Designing a minibinder against a DUF2490 domain-containing protein

The target is a DUF2490 domain-containing protein. Its binding site consists mainly of strands rich in aromatic and aliphatic side chains, with a few polar residues among them and loops at the edges.

Target sequence: MKKLIIMTLFVFTCLVAKAQKADQFNSWWYYSGKYRLTEKFNIQTLYSWSRHDFIKKWQQSKLRLGASYDYLKNISFGAGYEWVVLFPYGAHPVPEKRTEHRIYEQFSIKSKIKTVSVSYGMLLEHRIMENRTRHRLRLIFGAKMPIIRSKEGETKLGVSFFNQVFLDIDKYANGNHFRQNRVYGAFDIPINKALTTSLGYMNQYIIINDNRIENDHTLMVGFFHKLDLRKKD

The binder has 77 residues and meets this surface with two helices.

Starting binder sequence: EKEDKKEKKIIKKALKVIKRILKLLFKKFKKQSKKYKNDGSTNYFIRFLEFQLKFFELMLDKFEKDKKKKKKKKKKQ

Modelled complex:
């Protein structure tokens, strides 16, 4: 059962990538931190650095700072802020740099099916742009499992997958709420108890306007950092 | 034991709420697809929503199976 689920997810990722029309090749380099302050409170950080044309041109820089509350072991709520600088693809110099401020609220639930860790999240974003504010919902499914374990049961190599569907709450002129979808697959390599590196691929399907669809093939290089900063009582 | 029972009840409720939200979204966007003559982009997104809904149904089925196994184990004792 677990092999079938992972193989199905992998095949699905490949099929999505093959079906796309207009292609761009990008890379995302990112740090994601989770710092436990108490039994229920965590600080969330993220920094990402994204490049058009693999590594040649700026695409996006993002900084996230937030907090999460573990209502139950498997259920958490979160909120935070993102600062995002975007460089649209085009001729040099880039004709237009855009800055966004995002305030978000999130809900997540996670479970484990044998060795497969699964999660589902809902993230509501309030995107404050130069001329307007828009509201967006992300529906996020994730799964990961170990592939290679040590004799002590520690993961040496794992795989992860997620799918994000982006729904704008505010309709576009054509009445459509869809703008973006992400499908991600990666290998995860724990370096130590606190740090895991990840190397993967993400497909992004983006509707730019009614006549233009962008399909991004993105190399994903990530660094996941977990710290336990709880005070001893 | 009381805490474990309360926790499982809350998790089951949360999963049911998420399933209901996904069903409502799927129903809404499937209706939108019919209105807009099976727009290719709309159908693309509907398939991912359907995938997420089917996976949640799997998670709920798994939860019910674990409850059934616990019940059988108690009866054997």

All structures here are models, and the effects on binding are computed estimates that no experiment has tested. Every replacement is made in the binder, and each design is compared with the running best, initially the starting sequence.

1. What happens with Phe29→Leu + Phe55→Met? The pair is predicted to be beneficial and becomes the running best. In the first helix, Leu29 keeps the phenylalanine's contacts with target Leu167 and Phe178 but gives up His177. In the second, Met55 stays against target Phe141 and leaves Val118. These greasy surfaces may suit more adaptable side chains, but the contacts alone do not explain the gain, and neither replacement can be credited separately.

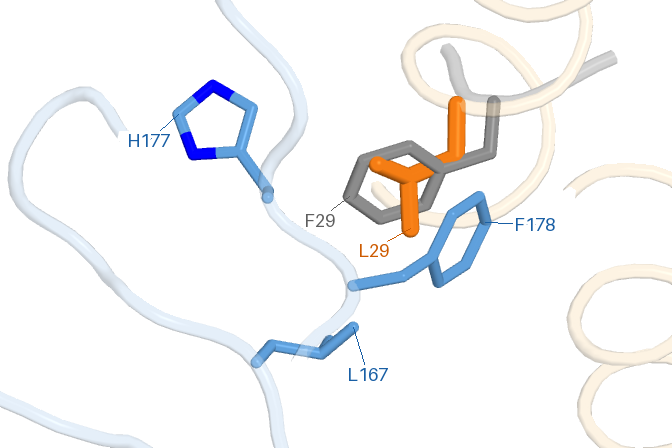
Phe29→Leu beside target Leu167, His177 and Phe178, with the old side chain gray, the new one orange and the target's residues blue. Dashes in these pictures mark polar contacts in a single prediction; the text follows the consensus of the predictions, so the two can differ.

2. How does Leu58→Ile + Gln77→Arg compare? The predicted effect is neutral, so the running best stands. Leucine and isoleucine at 58, in the second helix, both only graze target Ile113, while the terminal residue has no lasting contact as glutamine or arginine. Elsewhere, binder Leu29 loses target Leu167 without evident cost.

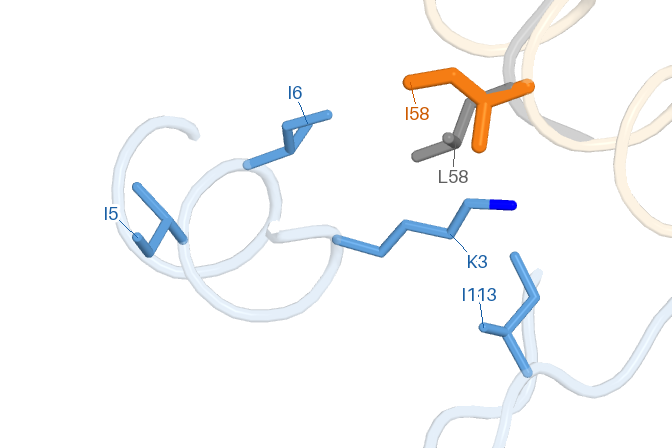
Leu58→Ile with target Lys3, Ile5, Ile6 and Ile113.

3. What about Ile21→Trp + Gln52→Glu? This is predicted to be strongly deleterious and is dropped. The binder can no longer be placed reliably on the target. Ile21, in the first helix, had no regular partner, but Gln52, in the second, hydrogen-bonded to target Tyr120 and Asn163 and to the backbone of Leu139 and Asn163. Glutamate cannot donate hydrogen bonds as the amide does and brings charge into a sheltered site. That is a plausible cause, although the bulky tryptophan may contribute.

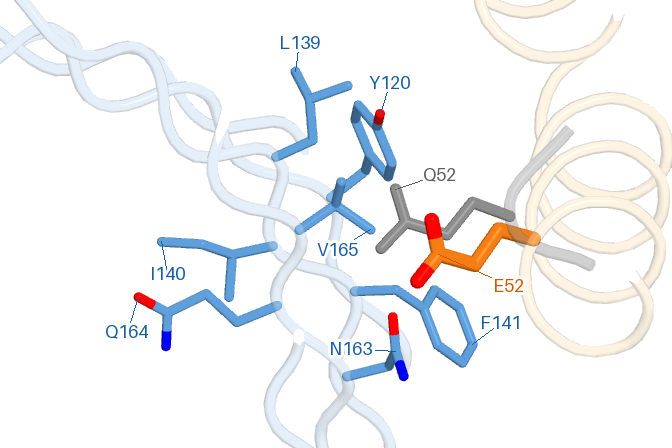
Gln52→Glu among target residues including Tyr120, Leu139, Phe141 and Asn163.

4. Does Lys76→Phe + Gln77→Lys make a difference? It is predicted to be neutral and is not kept. Both positions lie at the binder's far end and have no sustained target contact before or after, which probably explains why such different chemistry matters so little.

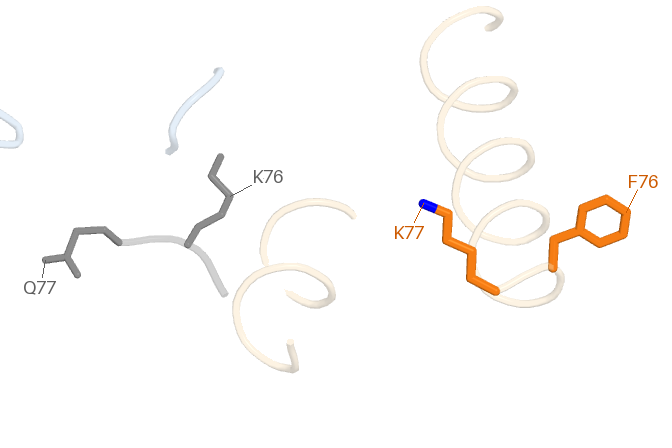
Lys76→Phe + Gln77→Lys, with the old binder laid onto the new pose and no target residue near enough to draw.

5. Where does Phe45→Glu lead? The replacement is predicted to be deleterious, and the running best remains. From the second helix, the ring lay against target Phe178, Arg179, Gln180, Asn181, Tyr205 and Ile207, whereas glutamate retains only Phe178. At the edge, binder Ile11 gains target Tyr71 and binder Glu7 loses Leu72. A smaller, charged side chain seems a poor substitute for a broad nonpolar face.

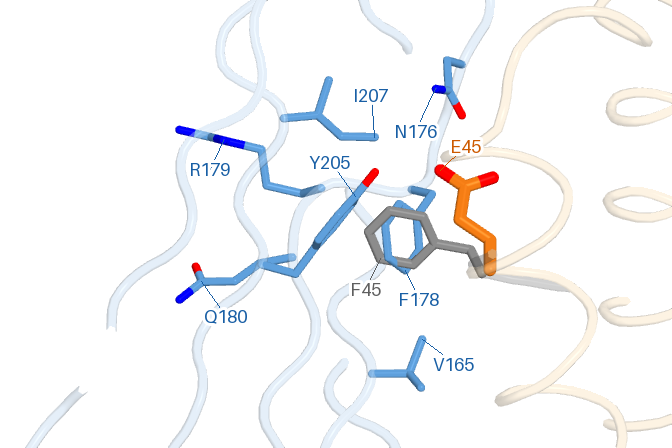
Phe45→Glu with nearby target residues including Phe178, Arg179, Gln180, Tyr205 and Ile207.

6. What follows from Leu22→Pro + Leu29→Val? The predicted outcome is neutral, and neither is carried forward. Both positions in the first helix fall out of contact: 22 leaves target Tyr120, Met122 and Leu139, and 29 leaves Leu167 and Phe178. Proline also tends to disturb helices, so the tolerance is surprising. New contacts may compensate, as binder Ile11, Gln52 and Phe56 reach target Tyr71, Val165 and Met122, respectively, though binder Glu7 and Leu15 lose theirs.

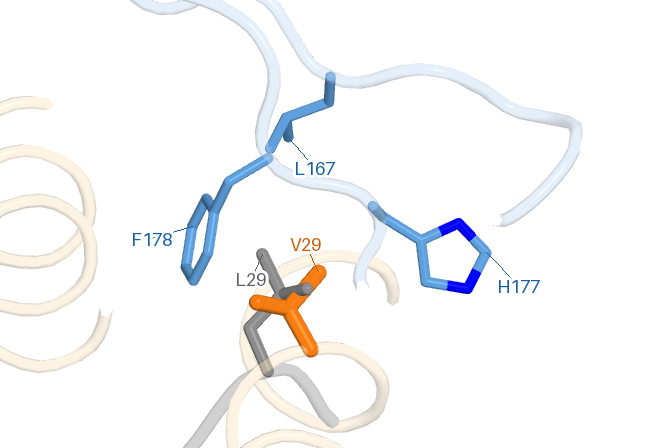
Leu29→Val beside target Leu167, His177 and Phe178.

7. And Lys28→Tyr? This single replacement is predicted to be beneficial and joins the running best. The lysine, in the first helix, had no stable partner. Tyrosine both rests against His177, in a target loop, and hydrogen-bonds to it. A ring with a polar tip suits histidine, and this added contact is the likely source of the gain.

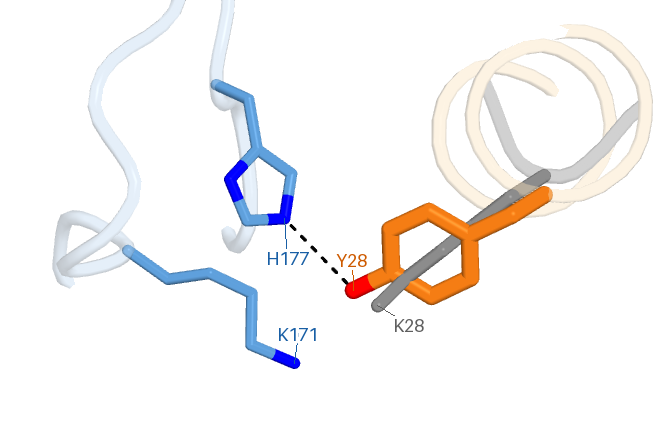
Lys28→Tyr with target Lys171 and His177.

8. How does Leu22→Asn + Gln32→Arg fare? The combination is predicted to be deleterious and is set aside. Asn22 trades leucine's nonpolar contacts with target Tyr120 and Met122 for a hydrogen bond to Tyr120, and binder Gln52 loses its own bond to that tyrosine. Farther along the first helix, Gln32 only brushed target Lys171 and Gly175; arginine bonds to the Gly175 backbone but brings positive charge near Lys171. Since design 6 tolerated losing Leu22, competition for Tyr120 or charge repulsion is a likelier explanation than lost nonpolar contact alone.

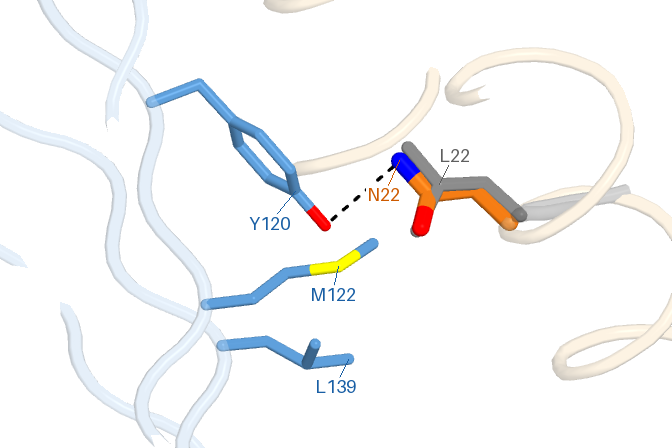
Leu22→Asn with target Tyr120, Met122 and Leu139.

9. What does Ile11→Ser do? It is predicted to be strongly deleterious and is discarded. Isoleucine, early in the first helix, nestled against target Leu72, Asn74 and Ile75, and the small, polar serine holds none of them. Binder Leu15, Ile18 and Leu22 also lose target Ile109, Phe107 and Tyr120, respectively, suggesting that Ile11 anchors this whole stretch of helix.

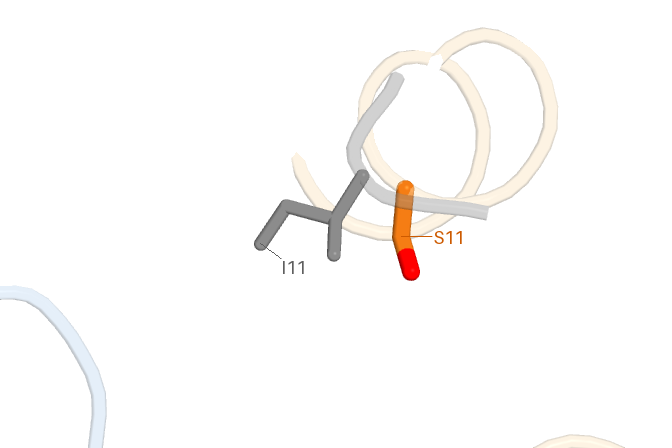
Ile11→Ser, with the old binder laid onto the new pose and no target residue close enough to appear.

10. What comes of Asn38→Asp + Gln52→His? The prediction is neutral, leaving the running best unchanged. Loop position 38 stays clear of the target in both forms. His52 preserves the hydrogen bonds to target Tyr120 and Asn163, gives up those to the backbone, and adds contact with Ile140 and Phe141, while binder Phe45 loses Arg179. Like glutamine, histidine can donate and accept hydrogen bonds while uncharged, which may be what this site needs.

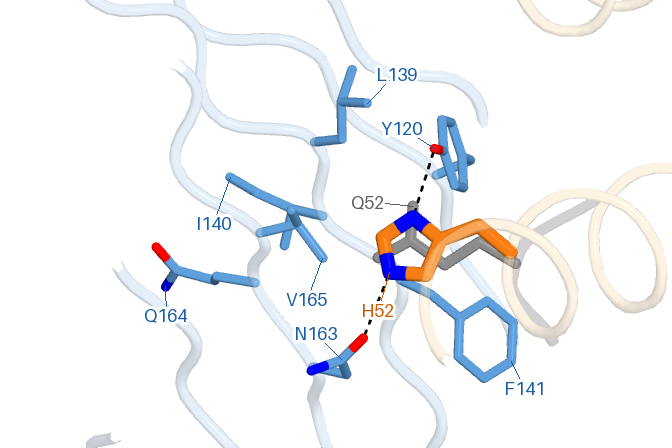
Gln52→His among target residues including Tyr120, Leu139, Ile140, Phe141 and Asn163.

11. How about Gln32→Arg + Ser41→Gln? This pair is predicted to be neutral and is not adopted. Arg32 leans on target Lys171 and bonds to the Gly175 backbone, where glutamine made only glancing contact. Early in the second helix, the longer Gln41 reaches target Ile207 and Ile213 instead of Tyr205, apparently an even exchange.

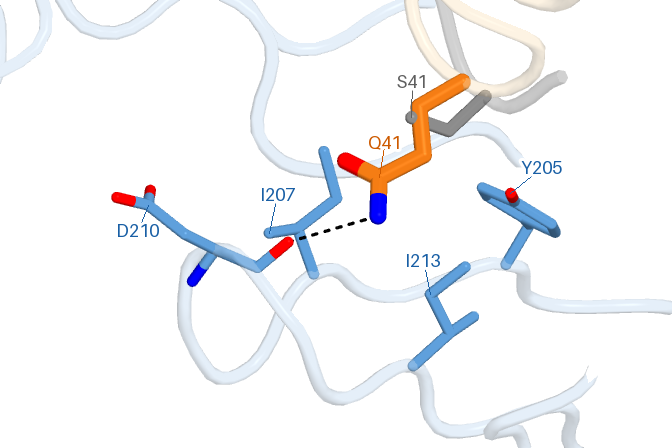
Ser41→Gln with target Tyr205, Ile207, Asp210 and Ile213.

12. What is the effect of Gln52→Leu + Leu58→Gln? The prediction is strongly deleterious, so the running best stays. No dependable bound arrangement emerges. Leucine cannot make Gln52's hydrogen bonds to target Tyr120, Asn163 or the backbone, whereas Leu58 merely skimmed Ile113. Designs 3 and 10 also point toward position 52, though a polar residue at 58 could disturb the binder itself.

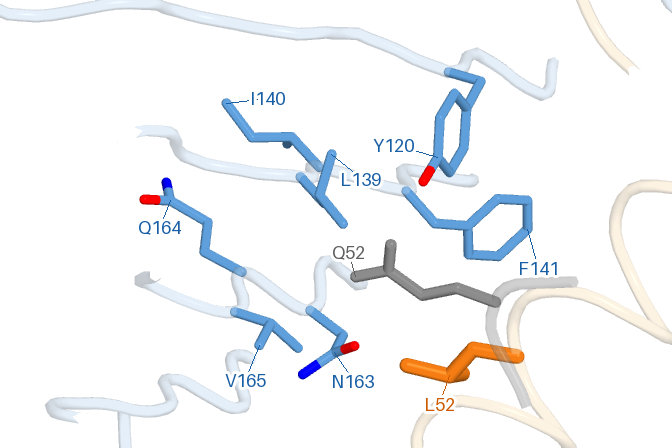
Gln52→Leu, with the variant laid onto the earlier design's pose, near target Tyr120, Leu139, Phe141 and Asn163.

13. What happens with Tyr28→Gln + Met55→Val? These replacements are predicted to be strongly deleterious and are left behind. The binder's placement becomes uncertain. Tyr28 had engaged target His177, and Met55 had rested on Phe141. Earlier designs bound in the models with lysine at 28, so losing the ring seems insufficient to explain this. Valine, shorter than methionine or phenylalanine and less suited to helices, may matter too, but the effects cannot be separated.

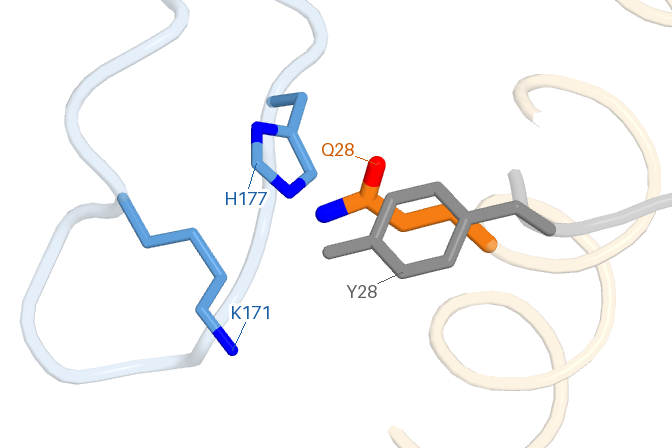
Tyr28→Gln, with the variant laid onto the earlier design's pose, beside target Lys171 and His177.

14. What does Gln32→Arg do alone? It is predicted to be neutral, and Gln32 stays. A faint touch on target Lys171 and Gly175 becomes a hydrogen bond to the Gly175 backbone, perhaps offset by repulsion from Lys171. This suggests that Asn22, alone or in combination, was the liability in design 8.

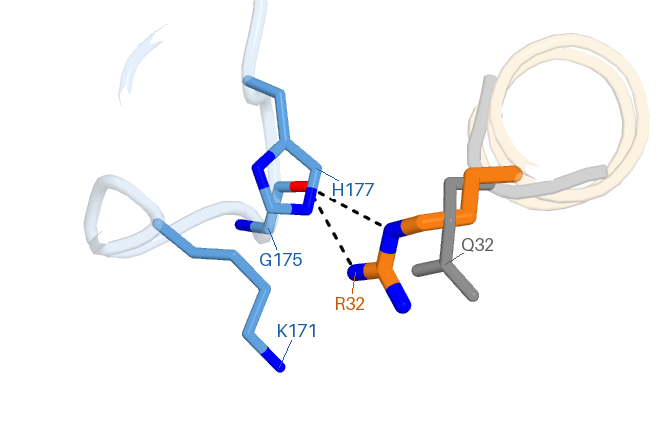
Gln32→Arg with target Lys171, Gly175 and His177.

15. Where does Phe48→Val + Lys62→His lead? The pair is predicted to be beneficial and enters the running best. Both lie in the second helix. Val48 keeps target Asn181 and exchanges Asn163 and Val183 for Val165. His62 retains lysine's contact with target Ile113 and adds a hydrogen bond to the Lys112 backbone. Binder Phe45 and Phe51 gain target Val165 and Asn163, respectively, while binder Ile11, Ile46 and Met59 shed some contact. The smaller valine may let its neighbors settle, but the credit could belong to either replacement.

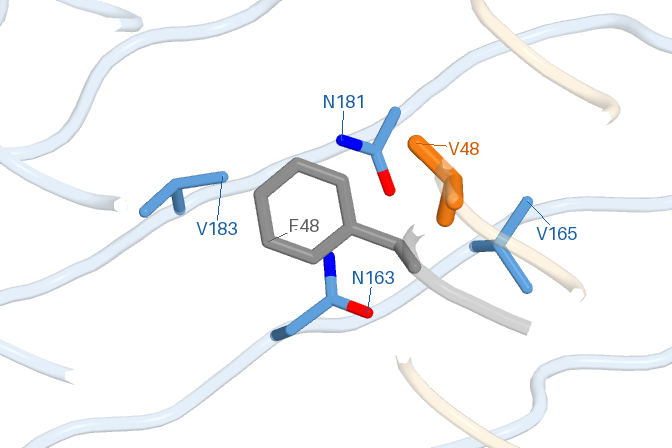
Phe48→Val with target Asn163, Val165, Asn181 and Val183.

Design 15 is the best overall, carrying Lys28→Tyr + Phe29→Leu + Phe48→Val + Phe55→Met + Lys62→His. Its predicted improvement over the start is large, and its interface is modeled with confidence.

Final binder sequence: EKEDKKEKKIIKKALKVIKRILKLLFKYLKKQSKKYKNDGSTNYFIRVLEFQLKMFELMLDHFEKDKKKKKKKKKKQ

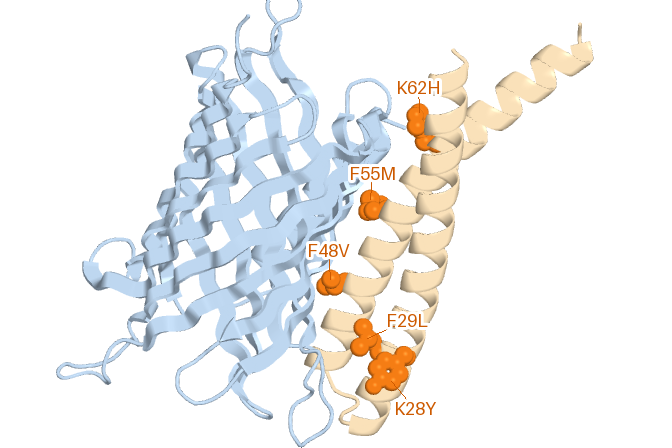
The final complex, with the target pale blue, the binder pale orange and the side chains that differ from the start as orange spheres.

What, then, does this target want? The predictions favor a hydrophobic anchor at binder position 11 against target Asn74 and Ile75, a broad nonpolar ring at 45 against Phe178, Tyr205 and Ile207, and tyrosine at 28 beside His177. At 52 they favor an uncharged hydrogen-bonding side chain, glutamine or histidine, facing target Tyr120 and Asn163. Binder Leu29 with Met55, and Val48 with His62, are favored as pairs, while positions 32, 38, 41, 76 and 77 tolerate the replacements tried. The predictions argue against serine at 11 and glutamate at 45 and, less certainly because each came with another replacement, against asparagine at 22, glutamate or leucine at 52, and glutamine at 28 with valine at 55.